A minibinder against a carbohydrate-binding domain from Anaerolineales

The starting design was a 70-residue minibinder that sat with its fourth strand, its helix and its C-terminal tail against a carbohydrate-binding domain-containing protein from Anaerolineales. All structures and changes in binding described here came from computation, not experiment.

Target sequence: MSASTHDYTVPQVPQRWSADVNEDWHHIPPLSPFVLIDNNHPPFYQTVTRLCYDDKALYVHFECDDPDIWATMTERDEPIYDEEVAEIFLAPGEGDPTHYFEFEINPNGVLFDAKIVNMGLGHDQIEVHHEWDCPGIQWQAERNDEAQYWVATLIIPWAALVPDGPIPEIWRANFTRIERPRGQEPEFSCWSPTLSASFHEPSQFGILRFSF

Starting design: MVVVAVEEFDDNGRRIRIVIKKIGDNRYRAVIYRYDEDEGEFEPYSAFEINEDLDNESLLAKARIGIVIR

Computed backbone of the complex, before any changes:
């Protein structure tokens, strides 16, 4: 069993869920509030994350407070983690993963997707396979600079994650935010704090529960 | 608050500066900067609080994890 204390039962939705980023999200209970990566305190810049699923996909919505929204990168799999992003880490099964998926989205709707191999042999030994493009993924972002927030939705097909099924009912996951206000120190926050300067701490991933 | 360690080096063509400040008993803040060629100055890239009684070499080693955040 994981050492993580973060555990969320993901609500199932009817098959009417689609790419519409604003429909019905507010009635879905959010994940517990993000905390800072290093000290488990509330971040100054809040991220509200909501999840739901159906038999075809996992649906993820981020709402990000951001008084200084910026992005310069434009191409899929550019290193948007050097700017402002919301991120997803996912692995099927209950054990601490050595193989997992990473998805990142920025305020302008640029996606980074990769398969990760992390054998616990040091951060310099982590393999990032960003040549992998998640089959059938859909994503969208919208920003409101005047209201100082941005939102993003990702629709991640189960067939892309577990092509040979069955879909496990327990997954390890984390959800993270990088905020880089210009001219100021950055802020790194997580659903499940990693307690290191890296999000790649699979022993700290939380638990997602599904009832298929 | 006092700077206890500074390290500068090149990482894959990026000029990096690590600054460790003691902010209390067994409390340190590490800030990693990248040099921004367009602005002509080091800009903060990552920051991490270390709450352990470590020597400067160990503090720098922990901070180096934050050279790339993803």
């Amino acid at each position: 069993m994981s050492a993580s204390t973060h555990d969320y039962t993901v609500p199932q939705v009817p098959q009417r869920w689609s790419a519409d980023v604003n429909e019905d999200w507010h009635h879905i209970p959010p994940l517990s509030p993000f905390v800072l990566i290093d000290n488990n305190h509330p971040p100054f810049y809040q991220t509200v994350t909501r999840l739901c699923y159906d038999d075809k996909a996992l649906y993820v919505h981020f709402e990000c407070d951001d008084p200084d929204i910026w992005a310069t990168m434009t191409e899929r799999d550019e290193p948007i983690y050097d700017e402002e992003v919301a991120e997803i880490f996912l692995a099927p099964g209950e054990g601490d993963p050595t193989h997992y998926f990473e998805f990142e989205i920025n305020p302008n709707g640029v996606l980074f997707d990769a398969k990760i191999v992390n054998m616990g042999l040091g951060h310099d030994q982590i393999e990032v396979h960003h040549e992998w493009d998640c089959p059938g993924i859909q994503w969208q972002a919208e920003r409101n600079d005047e209201a100082q927030y941005w939102v993003a939705t990702l629709i991640i097909p189960w067939a892309a994650l577990v092509p040979d099924g069955p879909i496990p009912e327990i997954w390890r996951a984390n959800f993270t935010r990088i905020e880089r206000p210009r001219g100021q120190e950055p802020e790194f926050s997580c659903w499940s704090p990693t307690l290191s300067a890296s999000f790649h701490e699979p022993s700290q991933f939380g638990i997602l529960r599904f009832s298929f | 608050m006092v700077v206890v360690a500074v390290e500068e080096f090149d990482d894959n063509g990026r000029r990096i500066r690590i600054v460790i400040k003691k902010i209390g008993d067994n409390r340190y803040r590490a800030v990693i900067y990248r040099y921004d060629e367009d602005e002509g100055e080091f800009e903060p890239y990552s920051a991490f609080e270390i709450n352990e009684d470590l020597d400067n070499e160990s503090l720098l080693a922990k901070a180096r994890i934050g050279i790339v955040i993803r």

Along the binder's fourth strand, Y45 lay against the target's D82 and R180, S46 against F188, and F48 against D38 and the L195–A197 loop. From the third strand, R29 and R34 formed salt bridges with the target's E185 and D82, respectively. The helix placed I65 on the target's H123 and A197, while the tail, V68 to R70, reached Y81, I178, F188, F199 and H200. Each design was made from, and compared with, the best one so far, called the template.

The first design was S46E + R70A. S46 had rested on the target's F188, while R70 had packed against Y81 and made a backbone hydrogen bond to H200. Predicted affinity decreased sharply, and no reliable binding arrangement emerged. A carboxylate beside an aromatic ring may have been unwelcome, and alanine would have given up most of arginine's packing, but the two effects could not be separated.

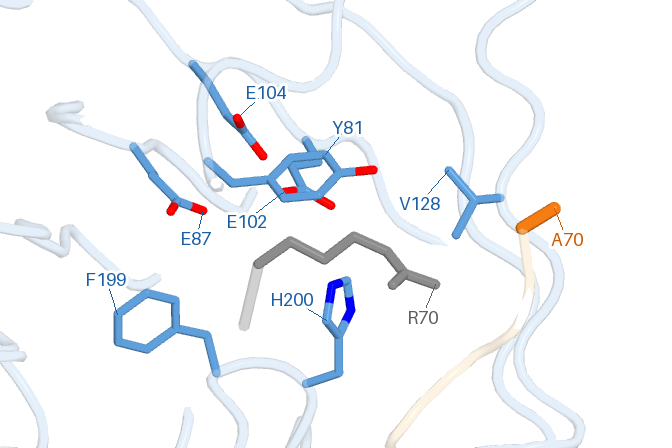
R70A is overlaid on the template's pose near the target's Y81, V128 and H200, with the old side chain gray, the new one orange and target residues blue. In every panel, a dashed line is a polar contact in that particular model; only those that persist from model to model count as bonds in the text.

R29L + I69V changed the arginine paired with the target's E185 and the isoleucine touching I178, F188 and F199. This design badly underperformed in silico and could not be placed with confidence. Leucine offers a glutamate no polar partner, and valine may have been too short for the hydrophobic patch.

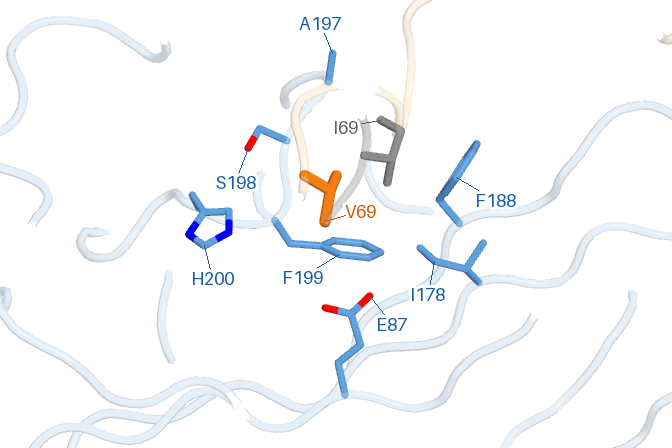
I69V is shown with the target's I178, F188 and F199.

R29H + I69M revisited the same contacts, the salt bridge to E185 and the packing on that patch. The modelled interaction got stronger, and this design became the template. H29 hydrogen-bonded to the target's E185 and packed against it, so a salt bridge was evidently dispensable. M69 kept F188 and F199 and exchanged I178 for A197. Compared with the previous pair, this one preserved a polar partner for the glutamate and supplied a longer, flexible hydrophobic chain, either of which might explain the gain.

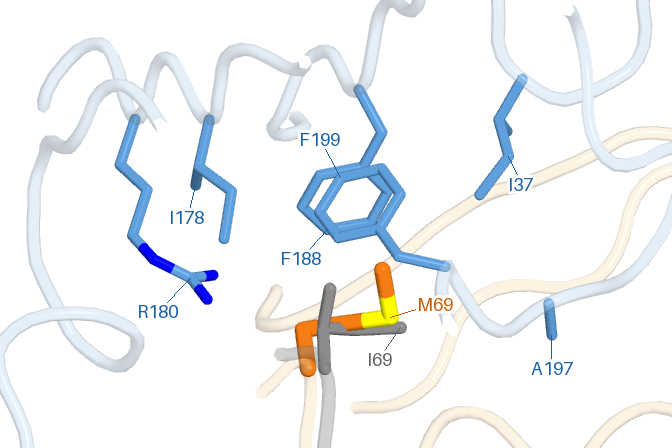
I69M is shown among the target's I178, F188, A197 and F199.

Next came E49N + N51Y. In the template, E49 made a backbone hydrogen bond to the target's D38 and touched N40, to which N51 was hydrogen-bonded. The design was superior by the score, and both substitutions were carried forward. N49 retained the backbone bond, while Y51 packed on D38 and N39 and hydrogen-bonded to N39. Removing a negative charge near D38 plausibly helped, as could laying a broad ring on this polar loop.

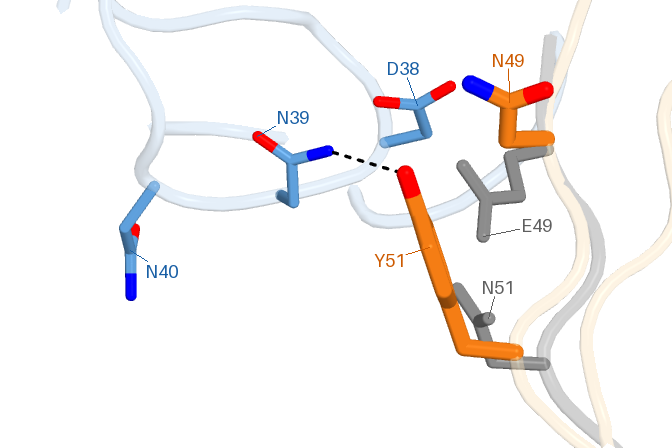
E49N + N51Y is shown beside the target's D38, N39 and N40.

A47D + Y51V replaced that tyrosine on D38 and N39, together with an alanine that only grazed the target's E185, P186 and F188. The result was far inferior by the score, with no dependable model of the complex. Aspartate would have brought like charge close to E185, and valine could reproduce neither the reach nor the side-chain hydrogen bonding of tyrosine.

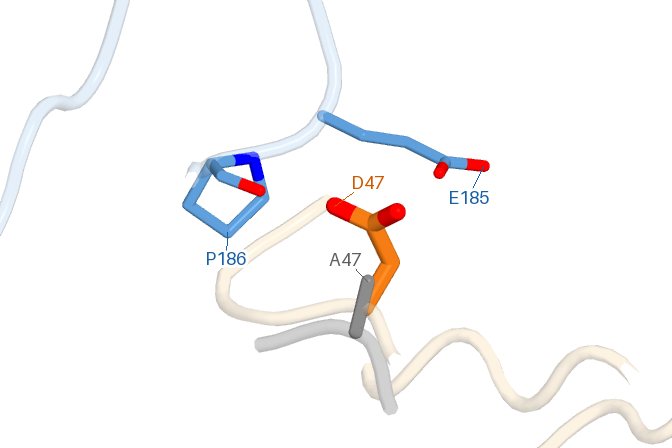
A47D is superimposed on the template's pose near the target's E185 and P186.

In F48L + I65V, the original phenylalanine had spanned the target's D38, L195, S196 and A197, and the isoleucine had touched H123, A197 and S198. Predicted affinity decreased, and the template was kept. V65 held the same partners, whereas L48 no longer reached L195. That points tentatively to the loss of the ring, although the smaller valine may also have packed less snugly.

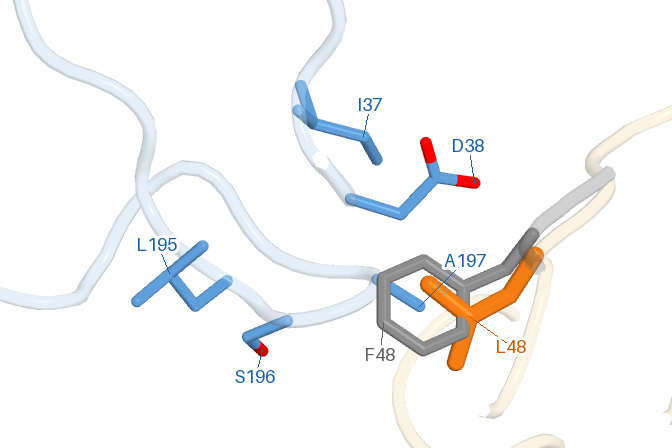
F48L is shown between the target's D38 and L195–A197 loop.

V31L + S46G altered a valine in marginal contact with the target's E185 and the serine on F188. The modelled interaction became much weaker. L31 did pack on E185, but G46 only brushed P186 and F188. Elsewhere, the binder's P44 moved from E185 to Q184, V68 left Y81, and M69 left A197. Such scattered changes suggest that the binder had shifted, perhaps because glycine loosened the strand or leucine nudged it aside.

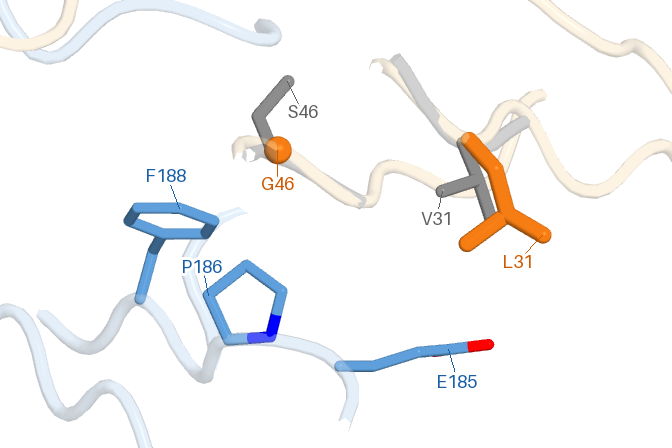
V31L + S46G is shown with the target's E185, P186 and F188.

The next design was Y45R + K62F. Y45 had hydrogen-bonded to the target's D82, packed on D82 and R180, and bonded to R180 through its backbone, while K62 had scarcely touched A197. It underperformed by a wide margin in silico, and its position on the target was uncertain. Arginine might have paired with D82, but would also have faced the positive R180. A bulky phenylalanine on the helix may have added its own cost.

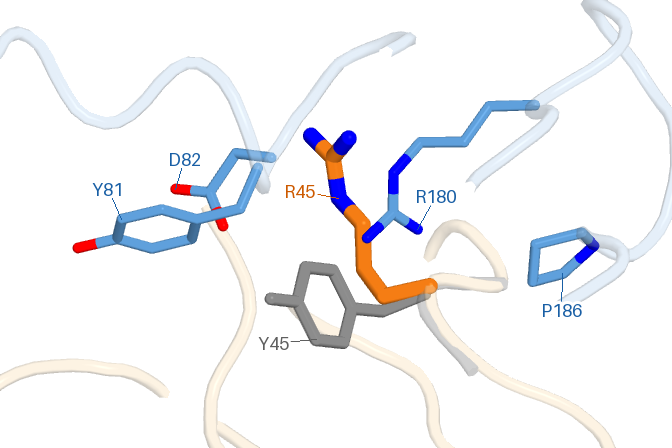
Y45R is overlaid on the template's pose beside the target's D82 and R180.

Y45F + S46R changed the tyrosine on D82 and R180 along with its neighbour on F188. Predicted affinity fell steeply. F45 preserved the packing and backbone bond but, lacking a hydroxyl, lost the hydrogen bond to D82. R46 packed on F188 and bonded to the backbone of the target's A197. Meanwhile the binder's F48 lost L195 and S196, and V68 moved from Y81 to H123. The long arginine may have made its new bond at the expense of the surrounding fit.

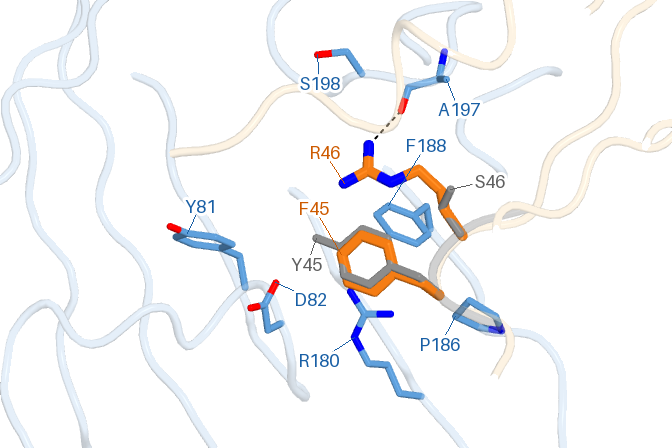
Y45F + S46R is shown with the target's D82, R180, F188 and A197.

I65L + M69R involved the isoleucine on the target's H123, A197 and S198 and the methionine on F188, A197 and F199. By the score, it was markedly inferior. L65 retained only H123, and R69 lay away from the patch, in faint contact with Y81 and D124. R70 also lost its hydrogen bonds to Y81 and H200. A likely reading is that the hydrophobic site would not accept a charge and the tail was displaced, though leucine's different branching could have contributed.

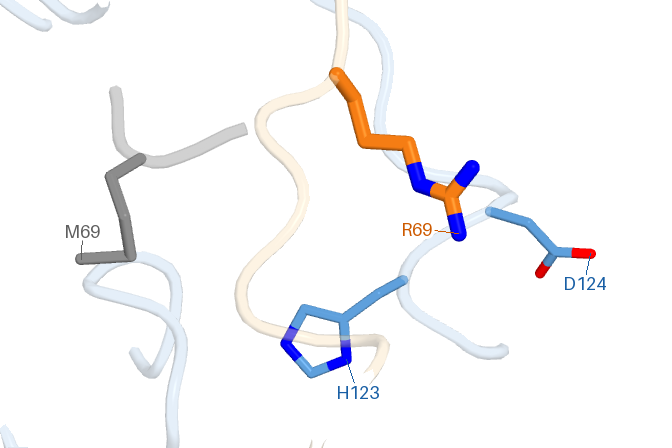
M69R is shown near the target's H123 and D124, with the old binder laid onto the new pose.

R14W + Y45M replaced an arginine at the fringe of the target's D82 and the tyrosine that engaged D82 and R180. The modelled interaction weakened greatly, leaving no trustworthy pose. Methionine has neither a flat ring nor a hydroxyl, and tryptophan removed a positive charge near an acidic residue.

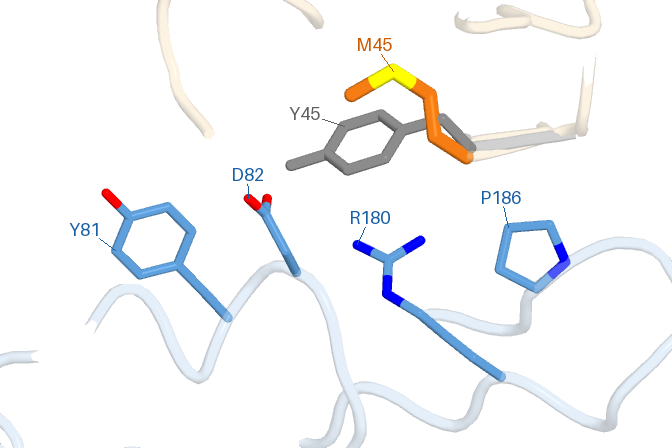
Y45M is superimposed on the template's pose near the target's Y81, D82 and R180.

Y45I + N49T changed two residues that made backbone hydrogen bonds, to the target's R180 and D38 respectively. This design performed far below the template in silico, and no convincing complex was found. Both replacements suit a strand and could in principle keep those bonds, so the side chains seem the likelier cause, particularly isoleucine's inability to bond to D82.

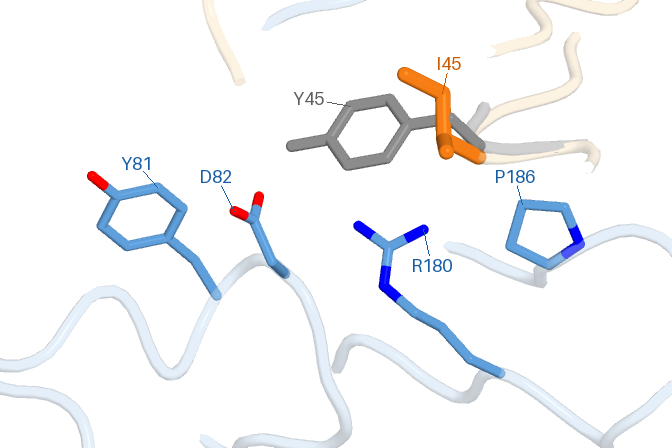
Y45I is laid onto the template's pose with the target's D82, R180 and P186.

In P44K + Y45W, the outgoing proline had rested on the target's E185, next to the tyrosine on D82 and R180. There was a large decrease in predicted affinity, and the binder's placement was unresolved. Tryptophan is aromatic, but it is bulkier and holds its hydrogen-bond donor in a different place. Lysine might have complemented E185, yet it also removed proline's restraint on the backbone.

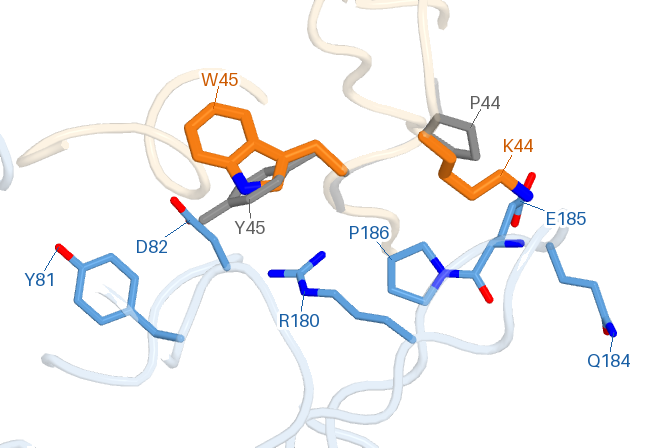
P44K + Y45W is overlaid on the template's pose near the target's D82, R180 and E185.

Y45F + M69F put phenylalanine in place of both the tyrosine bonded to D82 and the methionine on F188, A197 and F199. The design was much inferior by the score. F69 kept methionine's partners and added the target's I37, I178 and S198, but F45 again lacked the bond to D82, and V68 again lost Y81. Wider contact therefore did not guarantee a better prediction. The missing hydroxyl, shared with Y45F + S46R, is a reasonable suspect, though crowding by F69 cannot be excluded.

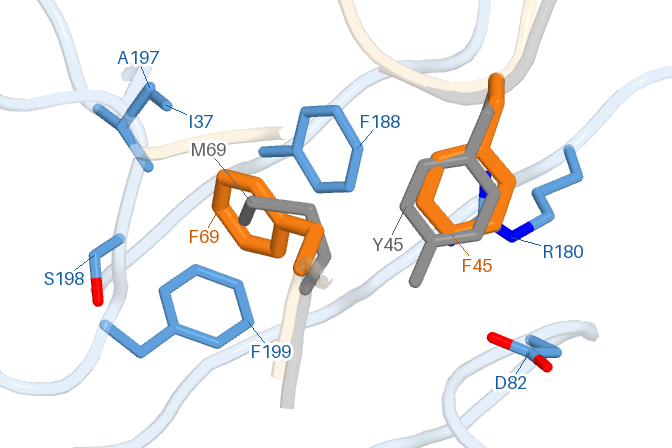
Y45F + M69F is shown with the target's D82, R180, F188 and F199.

M1E + A47V changed the N-terminal methionine, which had no persistent contact with the target, and the alanine that skimmed E185, P186 and F188. It outperformed the template in silico, and both substitutions were kept. E1 likewise made no lasting contact, while V47 packed on E185 and P186. Valine probably filled a small gap and favored the strand conformation, although an indirect effect of E1 remains possible.

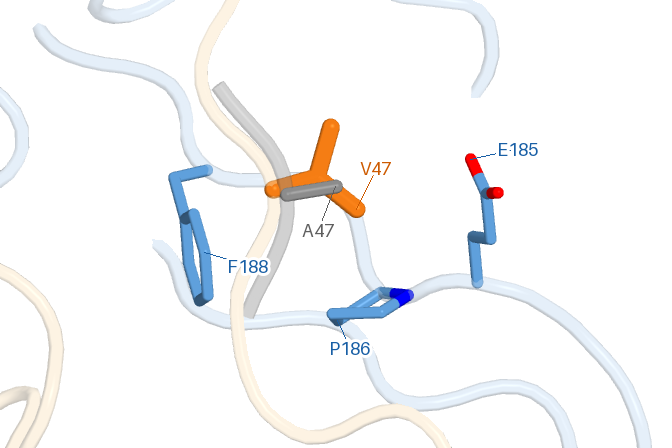
A47V is shown against the target's E185, P186 and F188.

That design, carrying M1E + R29H + A47V + E49N + N51Y + I69M, was the best overall. Its predicted affinity was far higher than that of the start, and its interface was modelled with confidence, with N49 now also bonding to the target's D38 through its side chain.

Final design: EVVVAVEEFDDNGRRIRIVIKKIGDNRYHAVIYRYDEDEGEFEPYSVFNIYEDLDNESLLAKARIGIVMR

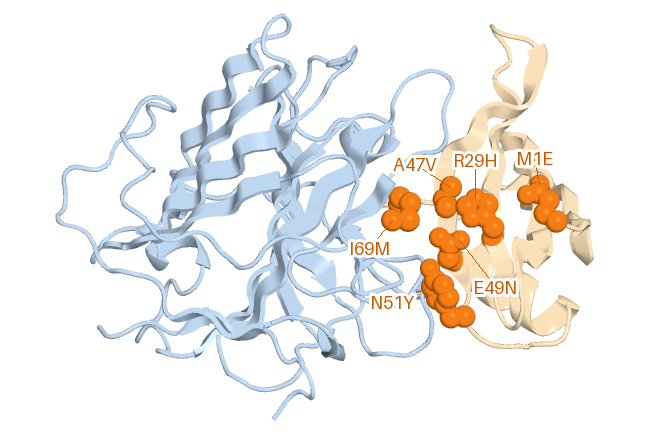
The final complex is shown with the target pale blue, the binder pale orange and the side chains that differ from the start as orange spheres.

Since substitutions always came in pairs, the preferences at single positions are inferences. On the binder's fourth strand, the predictions favored tyrosine at 45, with its ring and hydroxyl serving the target's D82 and R180; every design that replaced it scored far worse. They also favored serine at 46 on F188, a compact hydrophobic residue at 47 on E185 and P186, and phenylalanine at 48 reaching L195. The target's D38–N39 loop was best matched by neutral asparagine at 49 and tyrosine at 51, and E185 by a hydrogen-bonding residue such as histidine at 29. R34, paired with the target's D82, was never varied.

In the helix and tail, the predictions favored isoleucine at 65, flexible hydrophobic methionine at 69 on the target's F188, A197 and F199, and arginine at 70 by Y81 and H200. They argued against acidic side chains near D38 or E185, a charge at 69, glycine or long charged residues at 46, and added bulk that gains local contacts while unseating V68 from the target's Y81.